Changing a Minibinder Against a UspA Domain Protein

Target, a UspA domain protein from the TACK group: MYKAILVPHAGTPAGDNALKHAIHAAKNSSAKIIILHIIEEIQRPPISFGLAESEREKIFDSIKDANESIRQEMEKVMEKLSQQCNDESIETKVKVEMGDAAEIILDTIQNENIDLVVMAKRRKLKGVKKLLSLGSVSRKVVENVTCPVILLDVDNT

Starting binder, 81 residues: SKEKEKLVEALKDAVIKKVVEFMKKYLFFEYAKEAEEEDDDDDDDDDDERRRGRRRLVQLLFFLILILILLLIRLIARANQ

A model of the two together, with the target as the first chain:
């Protein structure tokens, strides 16, 4: 019986499919769903030759503000997605985080006591190499979790 | 010359904000495009690592452009001394 289901959602149709599966599992077990979206932040320049210290500080501050604005906008998007869960009377939490996706997924599993992960994965190369070509995020999650993981978007049928 | 220096700093501020705003719009546009596209499963270009790498290269291009513009502003300001 699941109590807390994590759905990493990239804002794609594959993520929508993962959410559908999580909703089905949650209805059967009265679990809550945590929708996790991970965004790439605007990076600071690694080298800034020729820039004054004040110019660098202005750039860093502007990047920080822009990254916060991106996070807030994506929170609105994910909150609209959570309406599907609310329509099914499923307790839902939305989290939008910035950083390394695998690390954030693994941290969330511990911090929210997740006991099922339902996530999409990207299709790898066609043919014989599918099993050898898991995306780095899916691989790191599978290698490091202690709870069940459902990986969607691999179609052998 | 105090007014000139204030104008140059305001121009630098405006350029920085505008370039970062373009970076923000680019990333948001890429996320929105990914959410709307259901392109075929046969496309090997859907690798998350390839998309992230492309986005990082575009961000570096924005930074190079920003640095060049700021250097140009400084060069013009010195020439008017």
């Amino acid at each position: 019986m699941y109590k807390a289901i994590l759905v990493p959602h990239a804002g794609t149709p594959a993520g929508d499919n993962a959410l559908k599966h999580a909703i089905h599992a949650a209805k059967n077990s009265s679990a809550k769903i945590i929708i996790l979206h991970i965004i790439e932040e605007i990076q600071r320049p690694p080298i800034s030759f020729g820039l004054a210290e004040s110019e660098r500080e202005k750039i860093f501050d502007s990047i920080k503000d822009a990254n916060e604005s991106i996070r807030q906008e994506m929170e609105k998007v994910m909150e609209k997605l959570s309406q599907q869960c609310n329509d099914e009377s499923i307790e839902t939490k939305v989290k939008v985080e910035m950083g390394d996706a695998a690390e954030i997924i693994l941290d969330t599993i511990q911090n929210e006591n997740i006991d099922l992960v339902v996530m999409a994965k990207r299709r790898k190369l066609k043919g014989v190499k599918k099993l050898l070509s898991l995306g780095s995020v899916s691989r790191k999650v599978v290698e490091n979790v202690t709870c069940p993981v459902i990986l969607l978007d691999v179609d052998n049928t | 010359s105090k007014e000139k220096e204030k104008l140059v700093e305001a121009l630098k501020d405006a350029v920085i904000k505008k370039v970062v705003e373009f970076m923000k719009k680019y990333l948001f546009f890429e996320y929105a495009k990914e959410a709307e596209e259901e392109d075929d499963d046969d496309d090997d270009d859907d690798d998350d690592e390839r998309r992230r790498g492309r986005r990082r290269l575009v961000q570096l291009l924005f930074f190079l452009i920003l640095i060049l513009i700021l250097l140009l502003i400084r060069l013009i300001a010195r020439a008017n001394q």

Two binder helices, joined by an acidic loop, lie against a target helix carrying E55, K58, I59, I63 and I70 and a target loop running from E40 to L51. Every structure and outcome here is a computed prediction, and none is a laboratory measurement. Each trial alters the current lead, initially the starting binder, and is compared with it. Target residues are marked as such; all others are the binder's.

Trial 1. Q: K12 forms a salt bridge with target E55, K17 grazes target S62, and L66 rests on target I59. What do K12L, K17S and L66T do? A: They are computed to be strongly unfavorable, with no reliable binding mode. Losing a charge pair and shrinking a hydrophobic contact could each contribute.

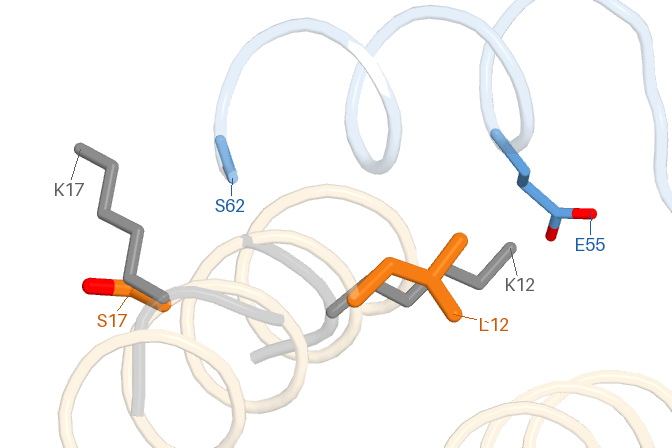
K12L and K17S near target E55 and S62, with old side chains gray, new ones orange and target residues blue. In every panel, a dashed line is a polar contact in that particular model; only those that persist from model to model count as bonds in the text.

Trial 2. Q: K24 hydrogen-bonds to target S69 and touches target I70, Y31 contacts target I39 and the E40 backbone, and R55 pairs with target E40. How do K24P, Y31A and R55Y fare? A: The variant is expected to be a weaker binder, and its position shifts. P24 meets target I42 and I70, A31 loses contact, and Y55 leans on target E40, which now pairs with R51 and R52. Proline may strain the helix, while alanine probably leaves a gap.

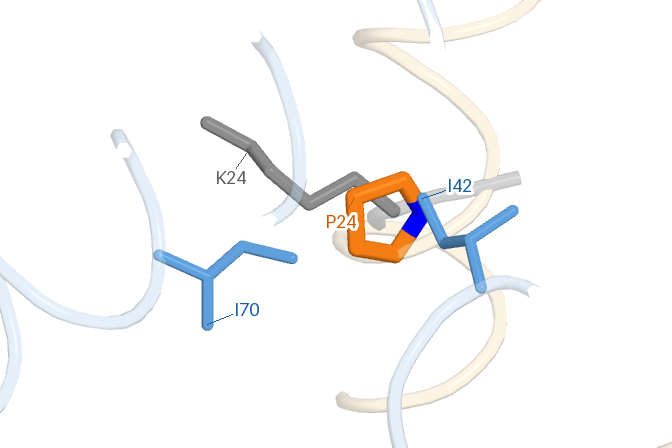
K24P beside target I42 and I70, with the old binder overlaid on the new pose.

Trial 3. Q: I16 sits against target K58 and I59, R55 pairs with target E40, and L60 brushes target P46. What follows from I16E, R55L and L60Q? A: A much weaker binder is expected, and the model cannot place it with confidence. Burying glutamate against a hydrocarbon side chain is one plausible cost, even with a lysine nearby.

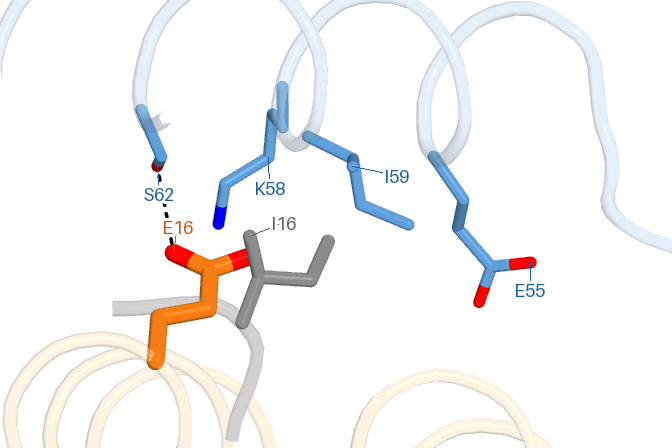
I16E among target E55, K58, I59 and S62.

Trial 4. Q: Suppose I16 instead becomes aromatic, through I16F, alongside D41A in the loop, where there is no stable contact, and L71F, at the edge of target G50? A: The set is computed to be highly unfavorable, leaving the docking uncertain. Phenylalanine preserves hydrophobicity, but its ring may not fit against target K58 and I59.

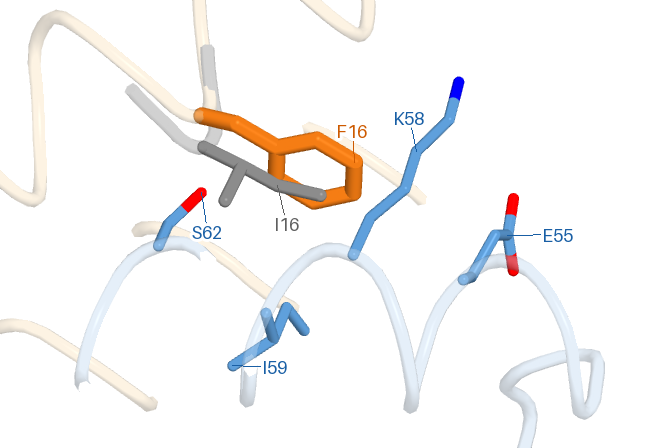
I16F with target E55, K58, I59 and S62.

Trial 5. Q: F28 skims target E73 and M74, and E37 has no lasting partner. What happens when F28K and E37M accompany I16Y, next to target I59? A: This variant is expected to bind far more weakly and has no dependable placement. The I16 replacements together suggest a preference for a compact hydrophobic side chain, although none is tested alone.

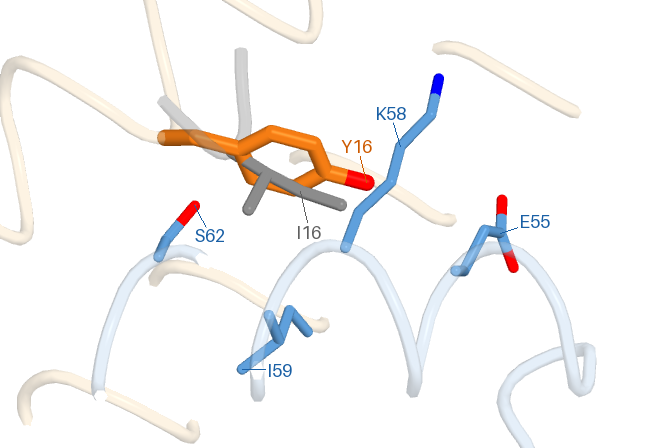
I16Y facing target E55, K58, I59 and S62.

Trial 6. Q: K12 pairs with target E55, L66 covers target I59, and L70 lightly touches target L51 and I59. What is the effect of K12E, L66A and L70F? A: It is computed to be very unfavorable, and no convincing complex forms. E12 would face a like charge, and alanine would cover less of the hydrophobic surface.

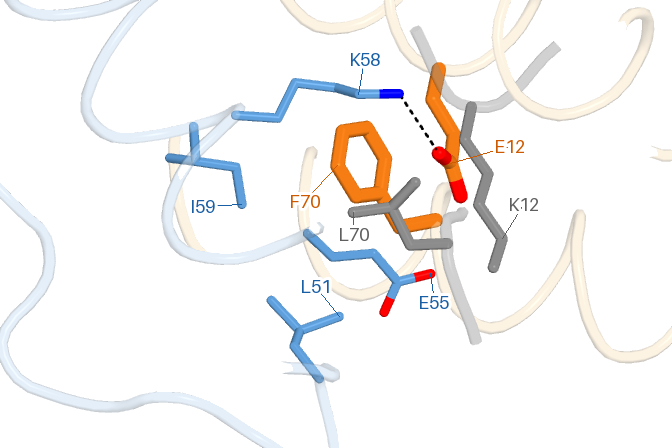
L70F and K12E around target L51, E55, K58 and I59.

Trial 7. Q: D42 has no consistent contact, L60 grazes target P46, and R74 engages target E55 and the G50 backbone. What about D42K, L60F and R74K? A: The set is computed to be about neutral and is not kept. K74 preserves both of arginine's interactions, while K42 and F60 find no steady partners. A similar cation and changes at the periphery plausibly leave little altered.

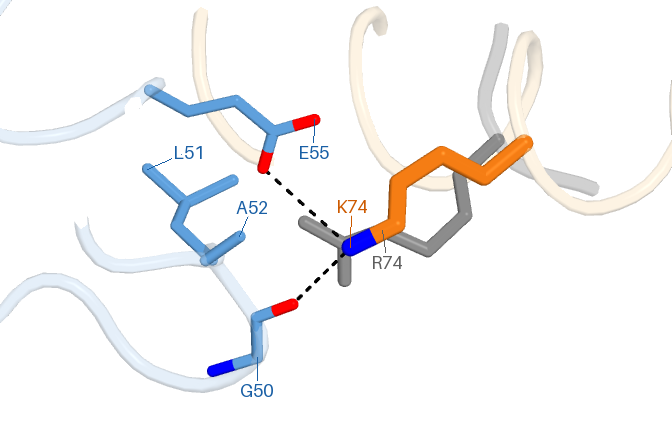
R74K near target G50, L51, A52 and E55.

Trial 8. Q: With D42 free, R55 paired with target E40 and L60 skimming target P46, how do D42G, R55K and L60A compare? A: Predicted binding is essentially unchanged, so the current lead stays. K55 retains the salt bridge, A60 is out of contact, and Y31 moves from target I39 to target A10 and H37. Lysine seems an adequate substitute for arginine here.

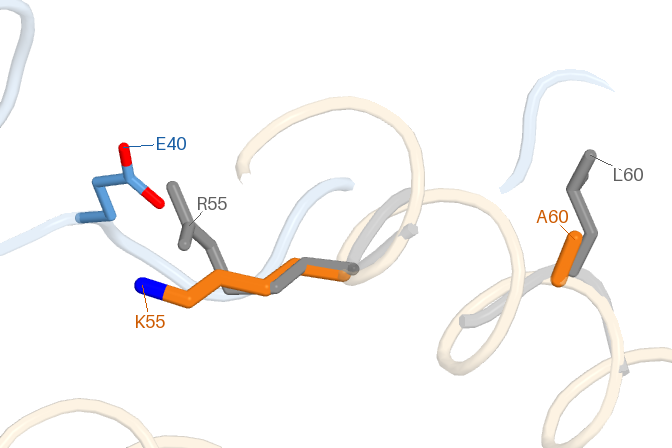
R55K and L60A, with target E40 drawn and the old binder overlaid on the new pose.

Trial 9. Q: M23 and L27 both lie against target I42, while E37 makes no regular contact. What comes of M23H, L27M and E37S? A: The combination is computed to be strongly unfavorable, without a trustworthy docked structure. Polar histidine may be a poor partner for isoleucine, but the changes cannot be separated.

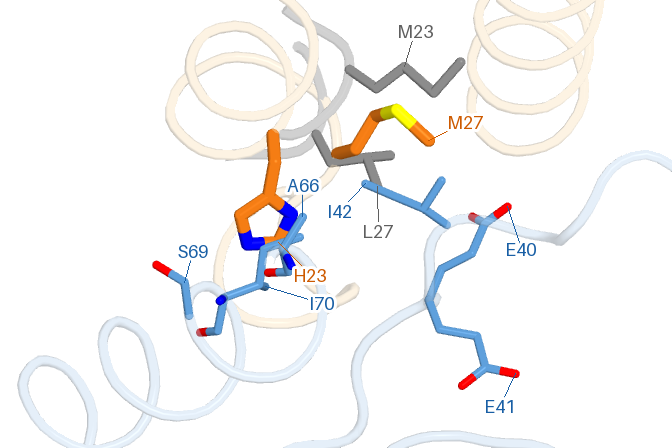
M23H and L27M near target I42, A66 and I70, with the variant overlaid on the earlier pose.

Trial 10. Q: L27 touches target I42, D48 forms a salt bridge with target R122, and L66 meets target I59. How does the binder respond to L27I, D48Y and L66E? A: It is expected to be far weaker, with its position unresolved. A charge pair is removed and a new charge faces hydrophobic surface. Like threonine and alanine, glutamate may be unable to replace leucine's packing at 66.

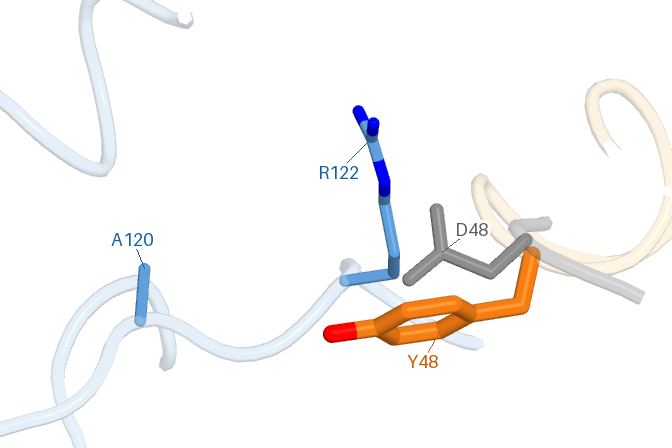
D48Y near target A120 and R122, with the variant overlaid on the earlier pose.

Trial 11. Q: E49 has no steady partner, F63 nestles among target Q43, R44, P45 and I63, and R74 engages target G50 and E55. What do E49T, F63A and R74H yield? A: A weaker binder is expected. A63 reaches only target P45, H74 disengages, and Q59 loses its hydrogen bond to the target Q43 backbone. Removing the ring probably leaves a hollow, though the lost salt bridge could also matter.

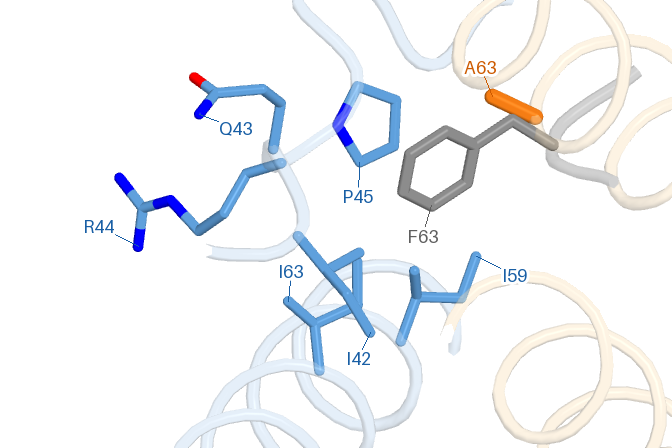
F63A among target Q43, R44, P45 and I63.

Trial 12. Q: V20 contacts target S62 and I63, M23 contacts target I42, and L70 borders target L51 and I59. What results from V20A, M23L and L70G? A: They are computed to be highly unfavorable, and the binding geometry becomes uncertain. Shorter side chains may thin the hydrophobic face, and glycine tends to loosen helices.

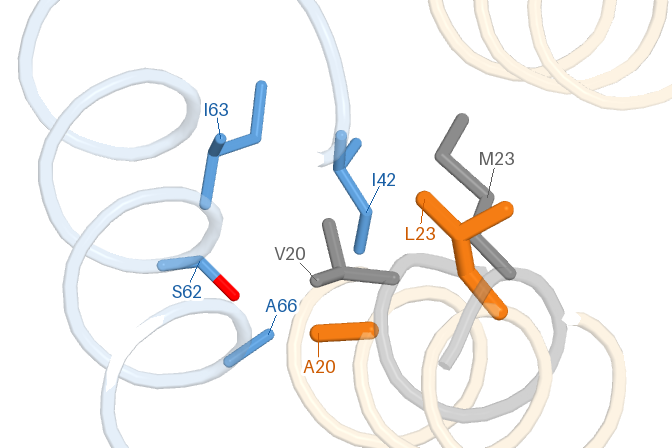
V20A and M23L near target I42, S62 and I63, with the variant overlaid on the earlier pose.

Trial 13. Q: R51 lies near the like-charged target R122, R56 contacts target E40 and Q43, and F63 spans target Q43 to P45 and I63. How do R51K, R56Y and F63V perform? A: The set is computed to be unfavorable. K51 has no stable contact, Y56 keeps target Q43 but loses the salt bridge, and V63 touches only target P45. Valine, like alanine, appears too small for this space.

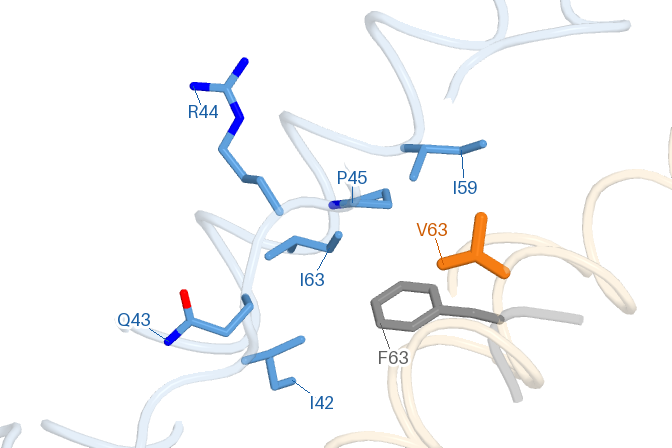
F63V with target Q43, R44, P45 and I63.

Trial 14. Q: L27 rests on target I42, D43 in the loop has no settled contact, and L71 brushes target G50. What do L27M, D43F and L71K do? A: The variant is expected to be a stronger binder and becomes the current lead, with all three changes. F43 lodges against target A101, M119 and V137, M27 keeps target I42, and K71 grazes target F49. The binder shifts, bringing L64 onto target F49. Covering a new hydrophobic patch with F43 is the likeliest explanation, though it is not isolated.

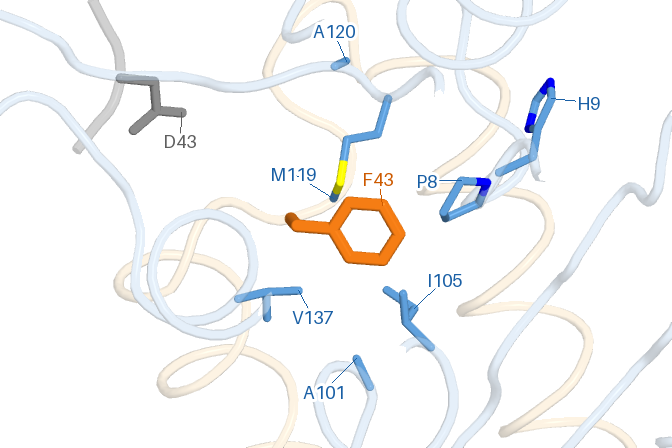
D43F among target P8, A101, M119 and V137, with the old binder overlaid on the new pose.

Trial 15. Q: D42 now touches target A10, L60 lies on target P46 and F49, and R74 pairs with target E55. What is the effect of D42Q, L60M and R74H? A: It is computed to be roughly neutral, and the changes are dropped. Q42 keeps target A10, but M60 and H74 lose their partners. The contacts do not explain why this costs so little. R74 appears dispensable here, which points toward F63A as the larger cost in trial 11.

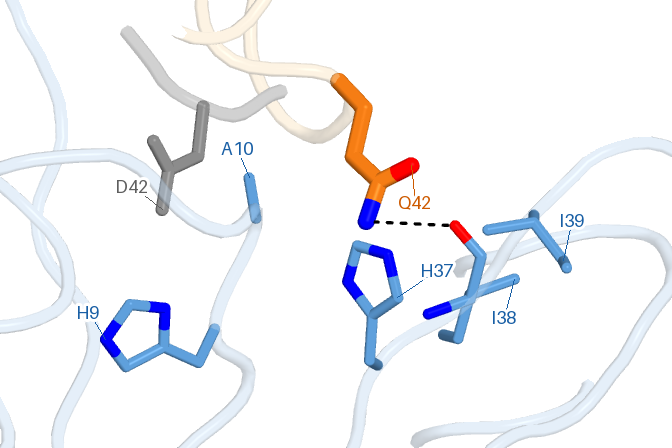
D42Q near target H9, A10 and H37, with the old binder overlaid on the new pose.

Trial 16. Q: F28 leans on target E73, Y31 contacts target I39 and the E40 backbone, and R55 pairs with target E40. What follows from F28L, Y31H and R55N? A: The changes are computed to be favorable, and all enter the current lead. L28 meets target I70, H31 hydrogen-bonds to target H37 while touching target I39 and M74, and N55 hydrogen-bonds to target E40. R56 trades its salt bridge for a hydrogen bond to the target R44 backbone. Better matched packing and hydrogen bonds may outweigh the lost charge pairs.

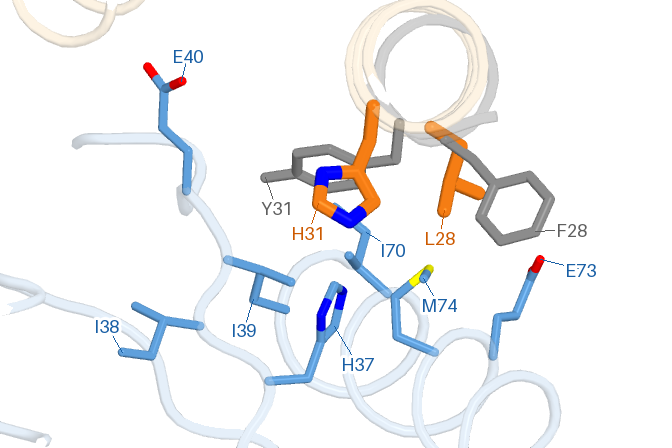
Y31H and F28L near target H37, I39, I70 and M74.

Trial 17. Q: E21 has no steady contact, N55 hydrogen-bonds to target E40, and F63 sits among target Q43, R44, P45 and I63. How do E21G, N55R and F63Q fare? A: The result is expected to be a weaker binder. R55 restores its salt bridge, and Q63 bonds to the target Q43 backbone and touches target P45, but loses target R44 and I63. A hydrogen bond probably cannot replace the ring's packing, and glycine may also destabilize the helix.

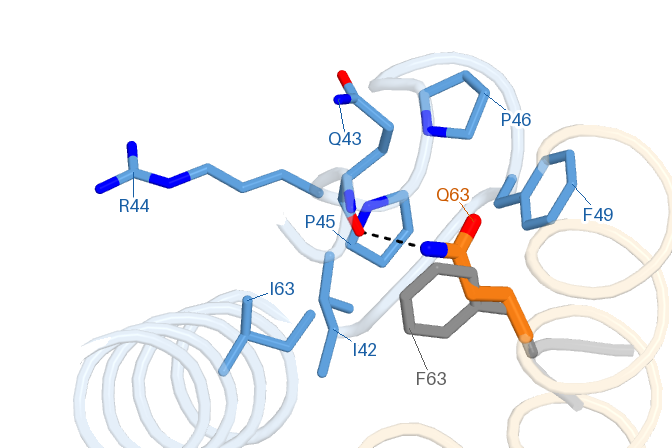
F63Q beside target Q43, R44, P45 and I63.

The best design comes from trial 16 and carries L27M, F28L, Y31H, D43F, R55N and L71K. It has a confidently modelled interface and is expected to be a much stronger binder than the start.

Final binder: SKEKEKLVEALKDAVIKKVVEFMKKYMLFEHAKEAEEEDDDDFDDDDDERRRGRNRLVQLLFFLILILILKLIRLIARANQ

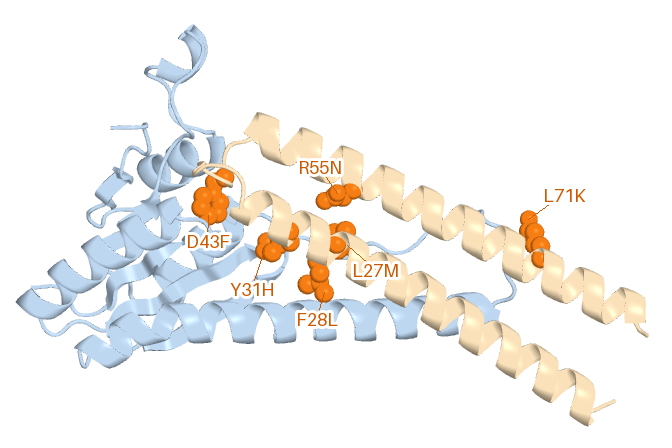
The final complex, with the target pale blue, the binder pale orange and side chains that differ from the start as orange spheres.

The predictions favor a closely fitted hydrophobic face, although every trial combines changes and so leaves individual roles inferred. That face has I16 and L66 on target I59, V20 on target I63, M23 and M27 on target I42, and L28 on target I70. Large aromatic rings suit position 63, against target Q43 to P45, and position 43, against target P8, A101, M119 and V137.

Among polar contacts, the predictions favor K12 opposite target E55, H31 beside target H37, and a hydrogen-bond donor such as N55 at target E40. Positions 42, 60 and 74 appear tolerant. They argue against charged or aromatic residues at 16, small or polar ones at 63 and 66, an acid at 12, and proline or glycine within the contacting helices.